The target is a Bacillota protein annotated as a bifunctional 3-demethylubiquinone-9 3-methyltransferase/2-octaprenyl-6-hydroxy phenol methylase, or possibly one domain of it. The site is mostly strands and loops, with acidic side chains beside aromatic and aliphatic ones.

Target sequence: MSFNCPYFIDEFTQFVQSLKVKTALEVGYGSGELVEALHQAGIEAEGIDKSTELSNNKQAEYLYNVPWEDFIPTKKYDLVYSSGVIEHYLFSSEMNEFLKKITSFSKKYILTIAPNKNCIAYMNAKAKTTAPWKDELDFTPESLATIHDLAGLTVKQSGAMAAEWPRRFGPEPSEPYLVYCLAAASKATPKTAK

Starting binder, a 113-residue nanobody: QVQLQESGGGLVQAGGSLRLSCAASGNSFSLNFLGWYRQAPGKEREFVAAIRLSGKTDYADSVKGRFTISRDNAKNTVYLQMNSLKPEDTAVYYCASISSGYWGQGTQVTVSS

Predicted starting complex, target first:
Amino acid sequence: MSFNCPYFIDEFTQFVQSLKVKTALEVGYGSGELVEALHQAGIEAEGIDKSTELSNNKQAEYLYNVPWEDFIPTKKYDLVYSSGVIEHYLFSSEMNEFLKKITSFSKKYILTIAPNKNCIAYMNAKAKTTAPWKDELDFTPESLATIHDLAGLTVKQSGAMAAEWPRRFGPEPSEPYLVYCLAAASKATPKTAK
Amino acid sequence: QVQLQESGGGLVQAGGSLRLSCAASGNSFSLNFLGWYRQAPGKEREFVAAIRLSGKTDYADSVKGRFTISRDNAKNTVYLQMNSLKPEDTAVYYCASISSGYWGQGTQVTVSS
Repeated sequence: MSFNCPYFIDEFTQFVQSLKVKTALEVGYGSGELVEALHQAGIEAEGIDKSTELSNNKQAEYLYNVPWEDFIPTKKYDLVYSSGVIEHYLFSSEMNEFLKKITSFSKKYILTIAPNKNCIAYMNAKAKTTAPWKDELDFTPESLATIHDLAGLTVKQSGAMAAEWPRRFGPEPSEPYLVYCLAAASKATPKTAK
Repeated sequence: QVQLQESGGGLVQAGGSLRLSCAASGNSFSLNFLGWYRQAPGKEREFVAAIRLSGKTDYADSVKGRFTISRDNAKNTVYLQMNSLKPEDTAVYYCASISSGYWGQGTQVTVSS
């Protein structure tokens, strides 16, 4: 499910624009708000999602109702990104399969975005809920980067996003809600010690 | 509810031509983006050509200039004209709704030397 807000959408769009990419694929587009924002910014963005709910309610030409496991792309994309997806893979083998598969869709960059374990407002709200997202994984910038590094990707940058969003979980100031990792899609070049 | 029925496969000598057809039915979303994939024995299924409702096309590098995809929106039919065929084009060719992830049953294309 997408957890987008106007500030995050603008922040995300500006971040992607700084990468100077022409094409992008969102894995798990949810409502499609990020794909639409990139289109409005002149980036040729497409999206895939396994959810049938969106396909029943939208006729977007660039949004596809296909799970990532079954997707066979018509091209490679400059950027492949996901937001709100990687935290659902509780076992390392599933997470590695996800990263390997989506890396095969990209020719330049991979960007993953997930909830920030350092966002106390979010963690407190999560501790109180019985909703399905209670069991999702949480990351720091460092742990998310480590996961990409161990998958053989070259991490370019990691950090936090969505500083304004924690207010929806409580009134107190907090660390930003989301973390991200940007990695190069250099064909999963293995790390080696010499 | 997406149905895709391929036809037009067969045996042809290298350098020859074939035209594949795919009769498609389904909701408008499923018909937005249609295409052809192929799978040779022992290999993964691979992209060949695709066409959007708008008529915009995409091709795999290995078929550019030799294959042409087209569609007749009144008939909901997609065509793949395959010229200058090579033995490496031998495969089962699948029509696909790319937007919805549905596949046809496939049609065999065999290109002899």

Numbering is sequential along each chain and follows no antibody scheme. All structures and binding effects here are computed, not observed.

At the start, the binder's CDR2 meets target E44 and E46, while CDR1 and CDR3 lie along the target's L63–N65 strand. Framework residues Y37, R45 and W103 surround target I72, and F47 rests on target T74.

## Step 1: F29R/L53H

In CDR1, F29 lies against target L63, Y64 and N65; L53, in CDR2, has no lasting contact. Of the starting design and this variant, the better predicted binder is the variant, so both substitutions stay. R29 hydrogen-bonds to target Y29 and the backbone of target L63, while H53 remains unengaged. The arginine's polar reach may explain the gain, though it is not tested alone.

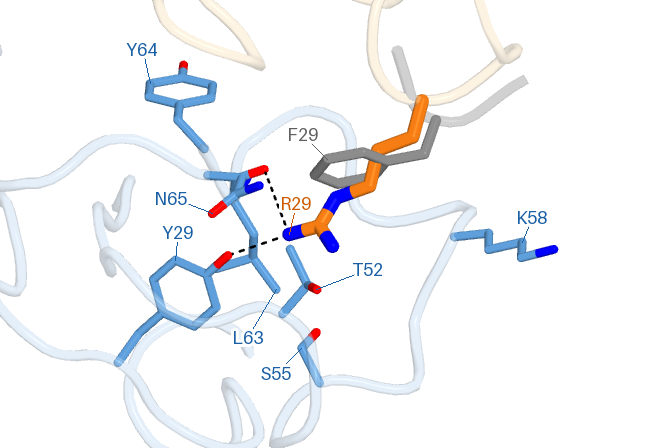
F29R, with the old side chain gray, the new one orange, and target residues including Y29, L63, Y64 and N65 blue. Dashes in these pictures mark polar contacts in a single prediction; a bond that most other predictions lack is treated as absent in the text.

## Step 2: I98G/S99A

In CDR3, I98 grazes target Y64, V66 and T74, and S99 pairs backbone to backbone with target N65. The prediction reads as strongly affinity-reducing, and the pair is dropped. No reliable binding pose emerges. Alanine could still make the backbone bond, so I suspect a loosened loop.

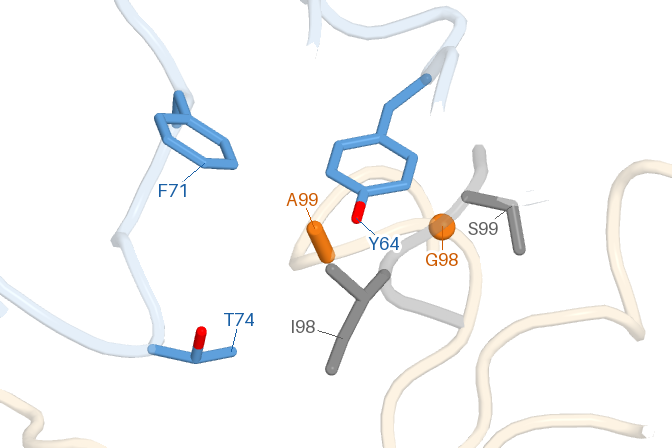
I98G/S99A laid onto the earlier pose, near target Y64, F71 and T74.

## Step 3: S54P/I98F

S54, in CDR2, just brushes target E61, and I98 sits lightly by target Y64, V66 and T74. I'd call this pair a heavy loser for predicted binding. The variant cannot be placed with confidence; proline may distort CDR2, or phenylalanine may crowd CDR3.

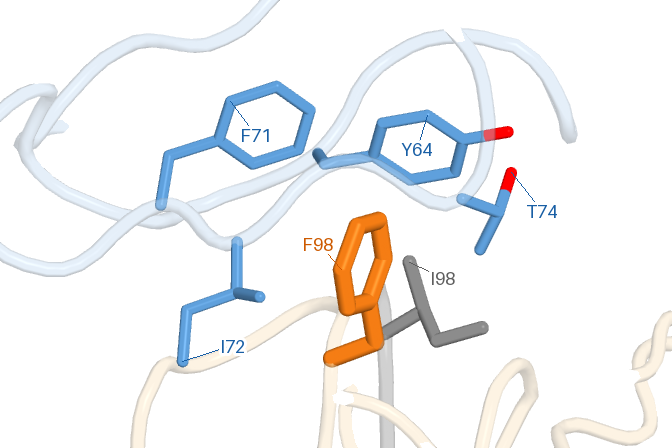
I98F with target Y64, F71, I72 and T74.

## Step 4: N32L/S100I

N32, in CDR1, rests on target E61, while S100, in CDR3, skims target N65 and V66. The resulting binder is predicted to be tighter than the best design so far, and replaces it. L32 covers target A60 as well as E61, whereas I100 stays marginal. Binder S54 gains hydrogen bonds to target E61, and binder R29 loses those from step 1. Better packing and bonding around target E61 plausibly outweigh that loss.

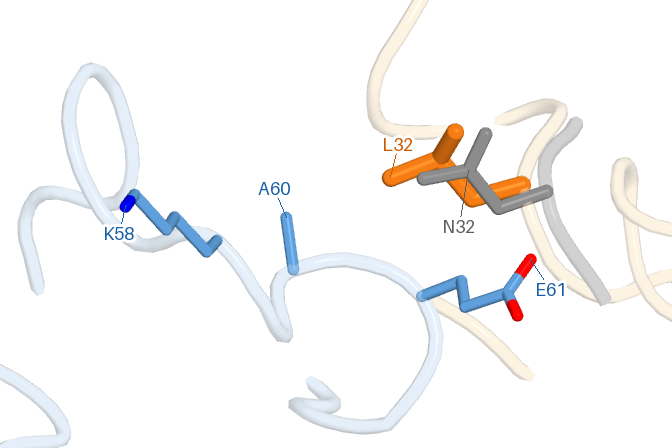
N32L with target K58, A60 and E61.

## Step 5: L32F/R52G

L32 covers target A60 and E61. R52, in CDR2, forms a salt bridge with target E46, hydrogen-bonds to the target's Y64 and E61 backbone, and lies against its E61 and Y62. With these substitutions, the modelled interaction is severely undermined. No convincing pose remains, probably because glycine supplies none of the arginine's side-chain contacts, though the bulkier F32 may contribute.

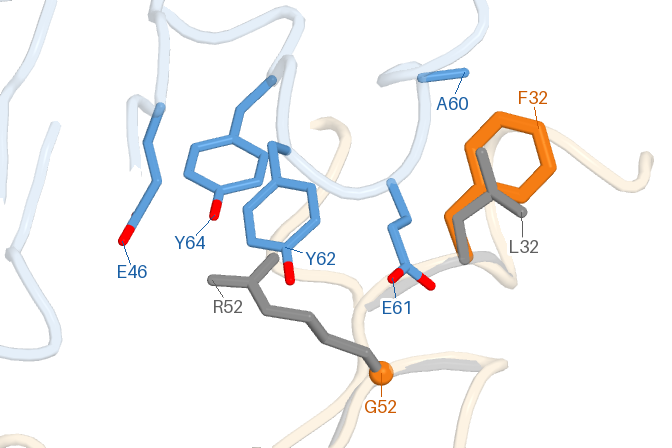
L32F/R52G laid onto the earlier pose, near target E46, A60, E61, Y62 and Y64.

## Step 6: H53L/D58E

Both CDR2 residues are peripheral, H53 near target E61 and D58 near target T74 and K75. Set against the best design so far, the variant is predicted to bind about equally well, and is not kept. L53 stays peripheral. E58 hydrogen-bonds to target T74 and forms a salt bridge with target K75, and binder R29 regains its bond to target Y29. But E58 also approaches target E44 and E46, whose repulsion may cancel the benefit.

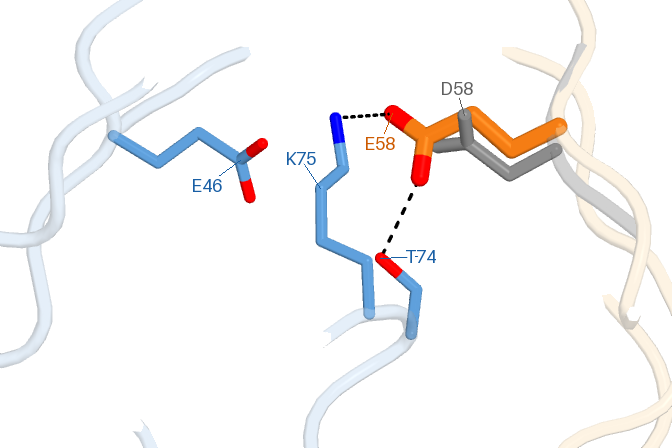
D58E with target E46, T74 and K75.

## Step 7: F33G/R52L

F33, in CDR1, presses against target Y64 and T74, while R52 holds its network around target E46. The better predicted binder, by far, is the best design so far. The variant has no dependable pose. Leucine cannot replace arginine's charge or hydrogen bonds, which seems a likely cause, and glycine may also slacken CDR1.

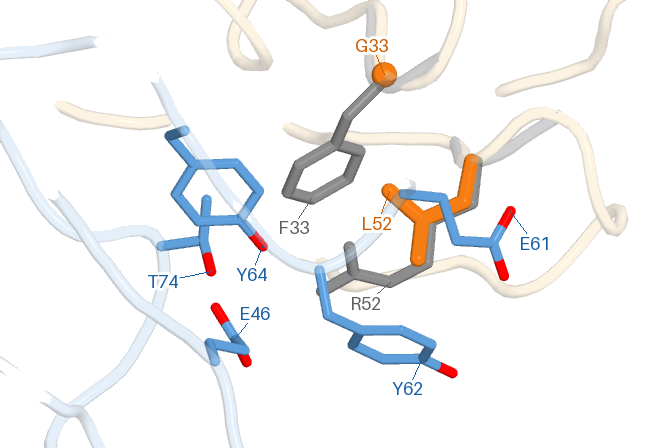
F33G/R52L laid onto the earlier pose, near target E46, E61, Y62, Y64 and T74.

## Step 8: F33G/S99N

F33 contacts target Y64 and T74, and S99 bonds to the backbone of target N65. The computed effect is sharply affinity-reducing. Again no pose is trustworthy, even with binder R52 intact. The lost ring, added flexibility or a disturbed CDR3 could each be responsible.

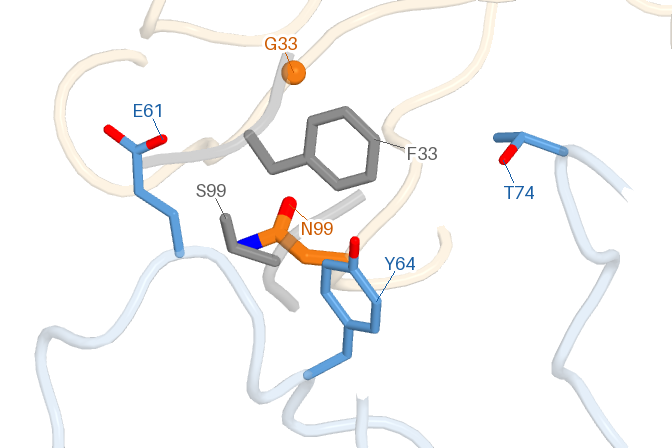
F33G/S99N with target E61, Y64 and T74.

## Step 9: R52Y/K56W

These CDR2 residues form salt bridges, R52 with target E46 and K56 with target E44. For predicted binding, I'd call this a loser by a wide margin. The nanobody finds no clear placement, presumably because large neutral rings cannot complement the acidic patch.

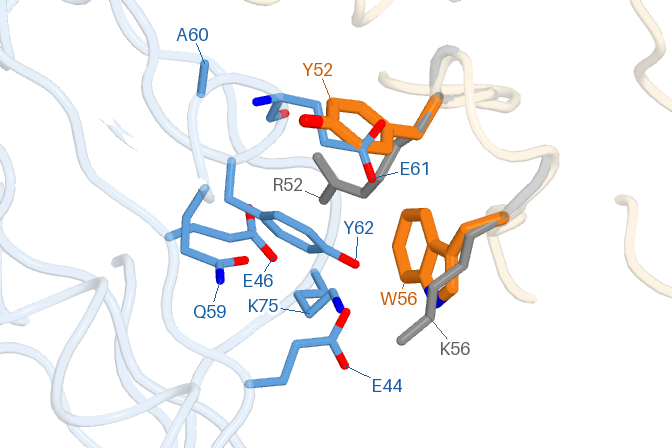
R52Y/K56W laid onto the earlier pose, near target E44, E46, E61 and Y62.

## Step 10: L32F/I98Y

L32 sits on target A60 and E61, and I98 lightly contacts target Y64, V66 and T74. The result is modelled as a much looser binder than the best design so far. F32 meets target Q59 and E61, and Y98 leans on target T74. However, binder Y37 loses its bond to the target's I72 backbone, and binder R52 its packing against target E61 and Y62. The larger rings may push the interface out of register.

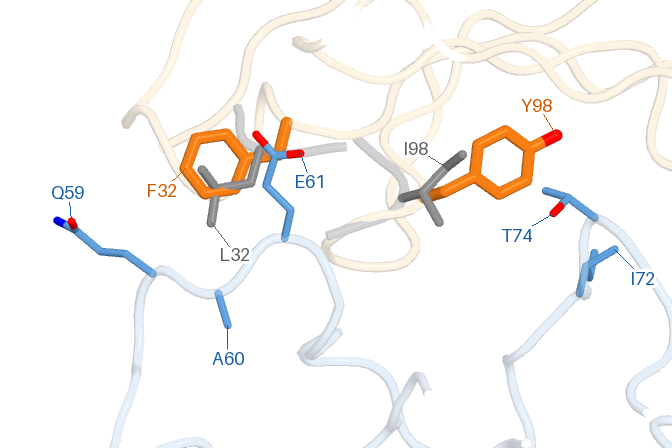
L32F/I98Y with target Q59, A60, E61, I72 and T74.

## Step 11: F33I/S99R

F33 lies against target Y64 and T74, and S99 pairs with target N65. These substitutions greatly weaken the predicted interaction. I33 contacts target E61 and Y64; R99 keeps the backbone pairing and adds bonds to the backbone of target K58 and L63. Meanwhile, binder L32 leaves target A60 and E61 for Q59, and binder R52 leaves target Y62. The new bonds may come at the expense of more useful packing.

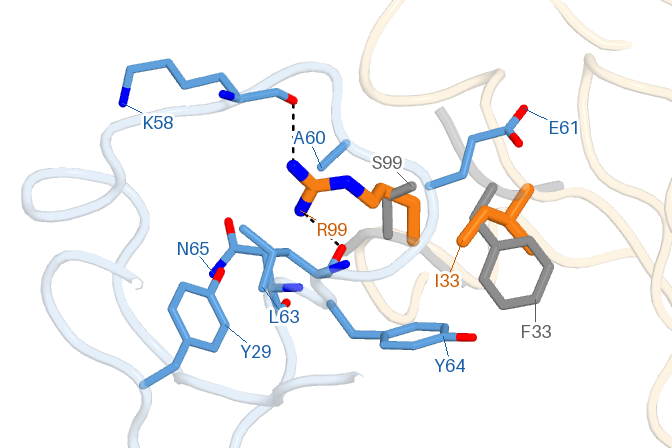
F33I/S99R with target K58, E61, L63, Y64 and N65.

## Step 12: F33A/G101F

F33 rests on target Y64 and T74, while G101, in CDR3, scarcely reaches target N65 and V66. Set against the best design so far, this variant is a stronger predicted binder, and is carried forward. A33 makes little contact, but F101 settles against target V66, F71 and I72. Binder H53 gains a backbone hydrogen bond to target E61 as binder R52 loses its bond to that residue. Covering the hydrophobic patch probably drives the gain; in this combination, at least, the ring at binder position 33 is dispensable.

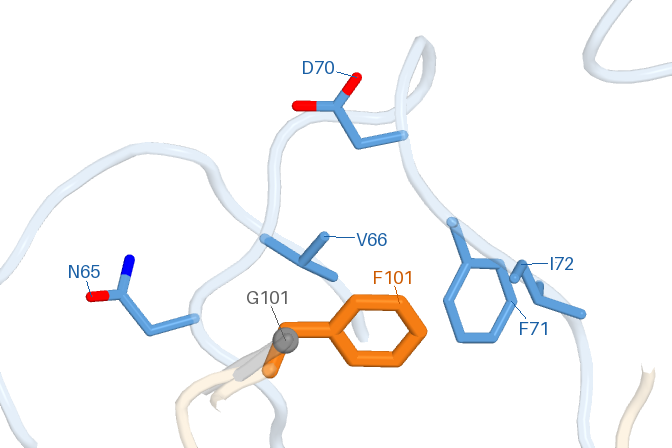
G101F with target N65, V66, D70, F71 and I72.

## Step 13: R52M/F101I

R52 engages target E46, E61, Y62 and Y64, though near the like charge of target K75; F101 covers target V66, F71 and I72. Of the two designs, the best so far is predicted to bind far better. The variant yields no credible pose. Methionine offers length without charge, and isoleucine may cover less of the hydrophobic patch.

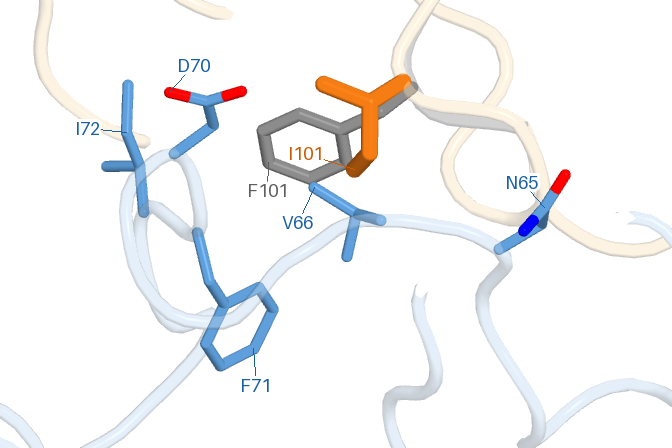
F101I laid onto the earlier pose, near target V66, F71 and I72.

## Step 14: D58Y/S99N

D58 now forms a salt bridge with target K75, close to the acidic target E44 and E46; S99 pairs with target N65. The pair is predicted to be strongly affinity-reducing. Y58 hydrogen-bonds to target E44 and lies along target K75, and N99 keeps the backbone bond. Losing the salt bridge may matter, but the contacts do not explain so large a drop.

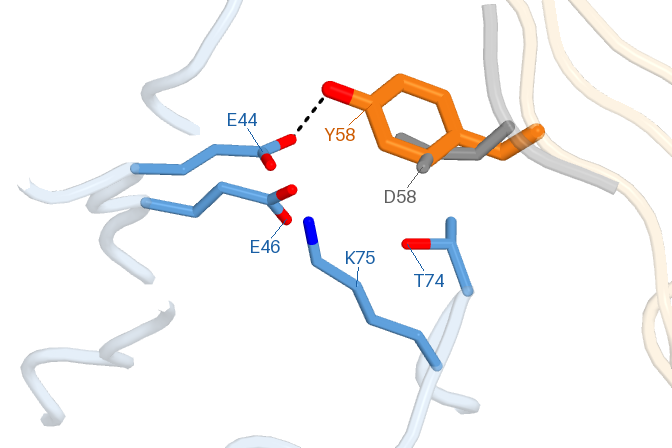
D58Y with target E44, E46, T74 and K75.

## Step 15: S54R/I98G

S54 hydrogen-bonds to target E61, and I98 now sits firmly against target Y64. I'd call this a major loss for modelled binding. No pose can be assigned confidently. Arginine may be too large for the serine's place despite its suitable charge, while glycine removes packing and may loosen CDR3.

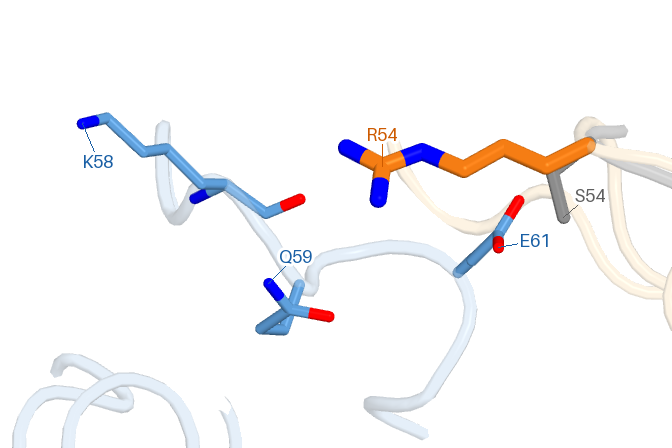
S54R laid onto the earlier pose, near target K58, Q59 and E61.

## Step 16: R52Y/S99F

R52 bridges to target E46, and S99 bonds to the backbone of target N65. The resulting nanobody is expected to bind far more loosely than the best design so far. Its placement is uncertain, and both lost charge in CDR2 and added bulk in CDR3 are plausible causes.

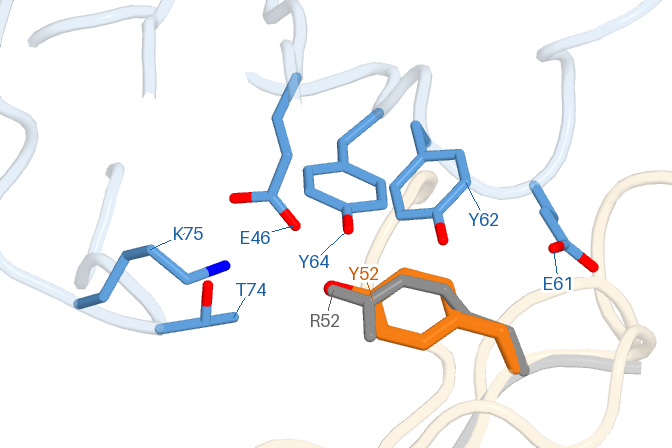
R52Y laid onto the earlier pose, near target E46, E61, Y62 and Y64.

## Step 17: H53N/S99Y

Both residues bond through their backbones, H53 to target E61 and S99 to target N65. With this pair, the computed interaction is badly undermined. N53 loses its bond, while Y99 keeps its own, bonds to the target's E61 backbone and lies against target E61 and Y64. Binder R52 loses its packing with target E61 and Y62, and binder R29 with target L54, suggesting that the tyrosine displaces established contacts.

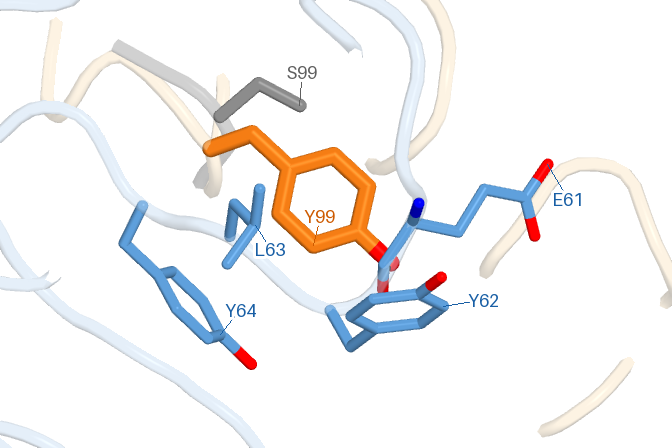
S99Y with target E61, Y62, L63 and Y64.

## What the target asks of a binder

The best design overall comes from step 12. It carries F29R/N32L/F33A/L53H/S100I/G101F and is predicted to bind far better than the start, with a confidently modelled interface.

Final sequence: QVQLQESGGGLVQAGGSLRLSCAASGNSRSLLALGWYRQAPGKEREFVAAIRHSGKTDYADSVKGRFTISRDNAKNTVYLQMNSLKPEDTAVYYCASISIFYWGQGTQVTVSS

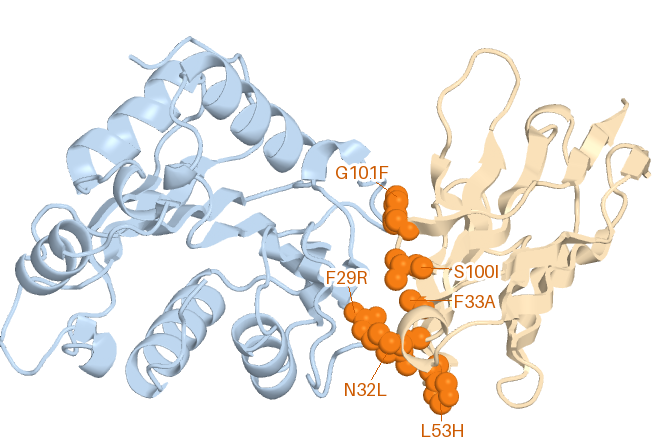
The final complex, with the target pale blue, the binder pale orange and side chains that differ from the start as orange spheres.

Substitutions always come in pairs here, so individual roles are inferred. The predictions favor positive side chains at binder R52 and K56, facing target E46 and E44. Around target A60 and E61, they favor leucine at binder position 32 and a small hydrogen-bonding serine at 54. They also favor an aromatic ring at binder 101 over target V66, F71 and I72, supported by framework Y37, R45, F47 and W103. Along the target strand, they favor keeping binder I98 against target Y64 and a compact S99 pairing with target N65.

The predictions disfavor every variant that replaces binder R52, S54, I98 or S99, or puts phenylalanine at 32. Binder position 33 accepts alanine alongside F101, and a longer acid at 58 brings no evident gain. Above all, they argue against removing the charge that faces the acidic patch, or adding bulk that gains contacts by displacing existing ones.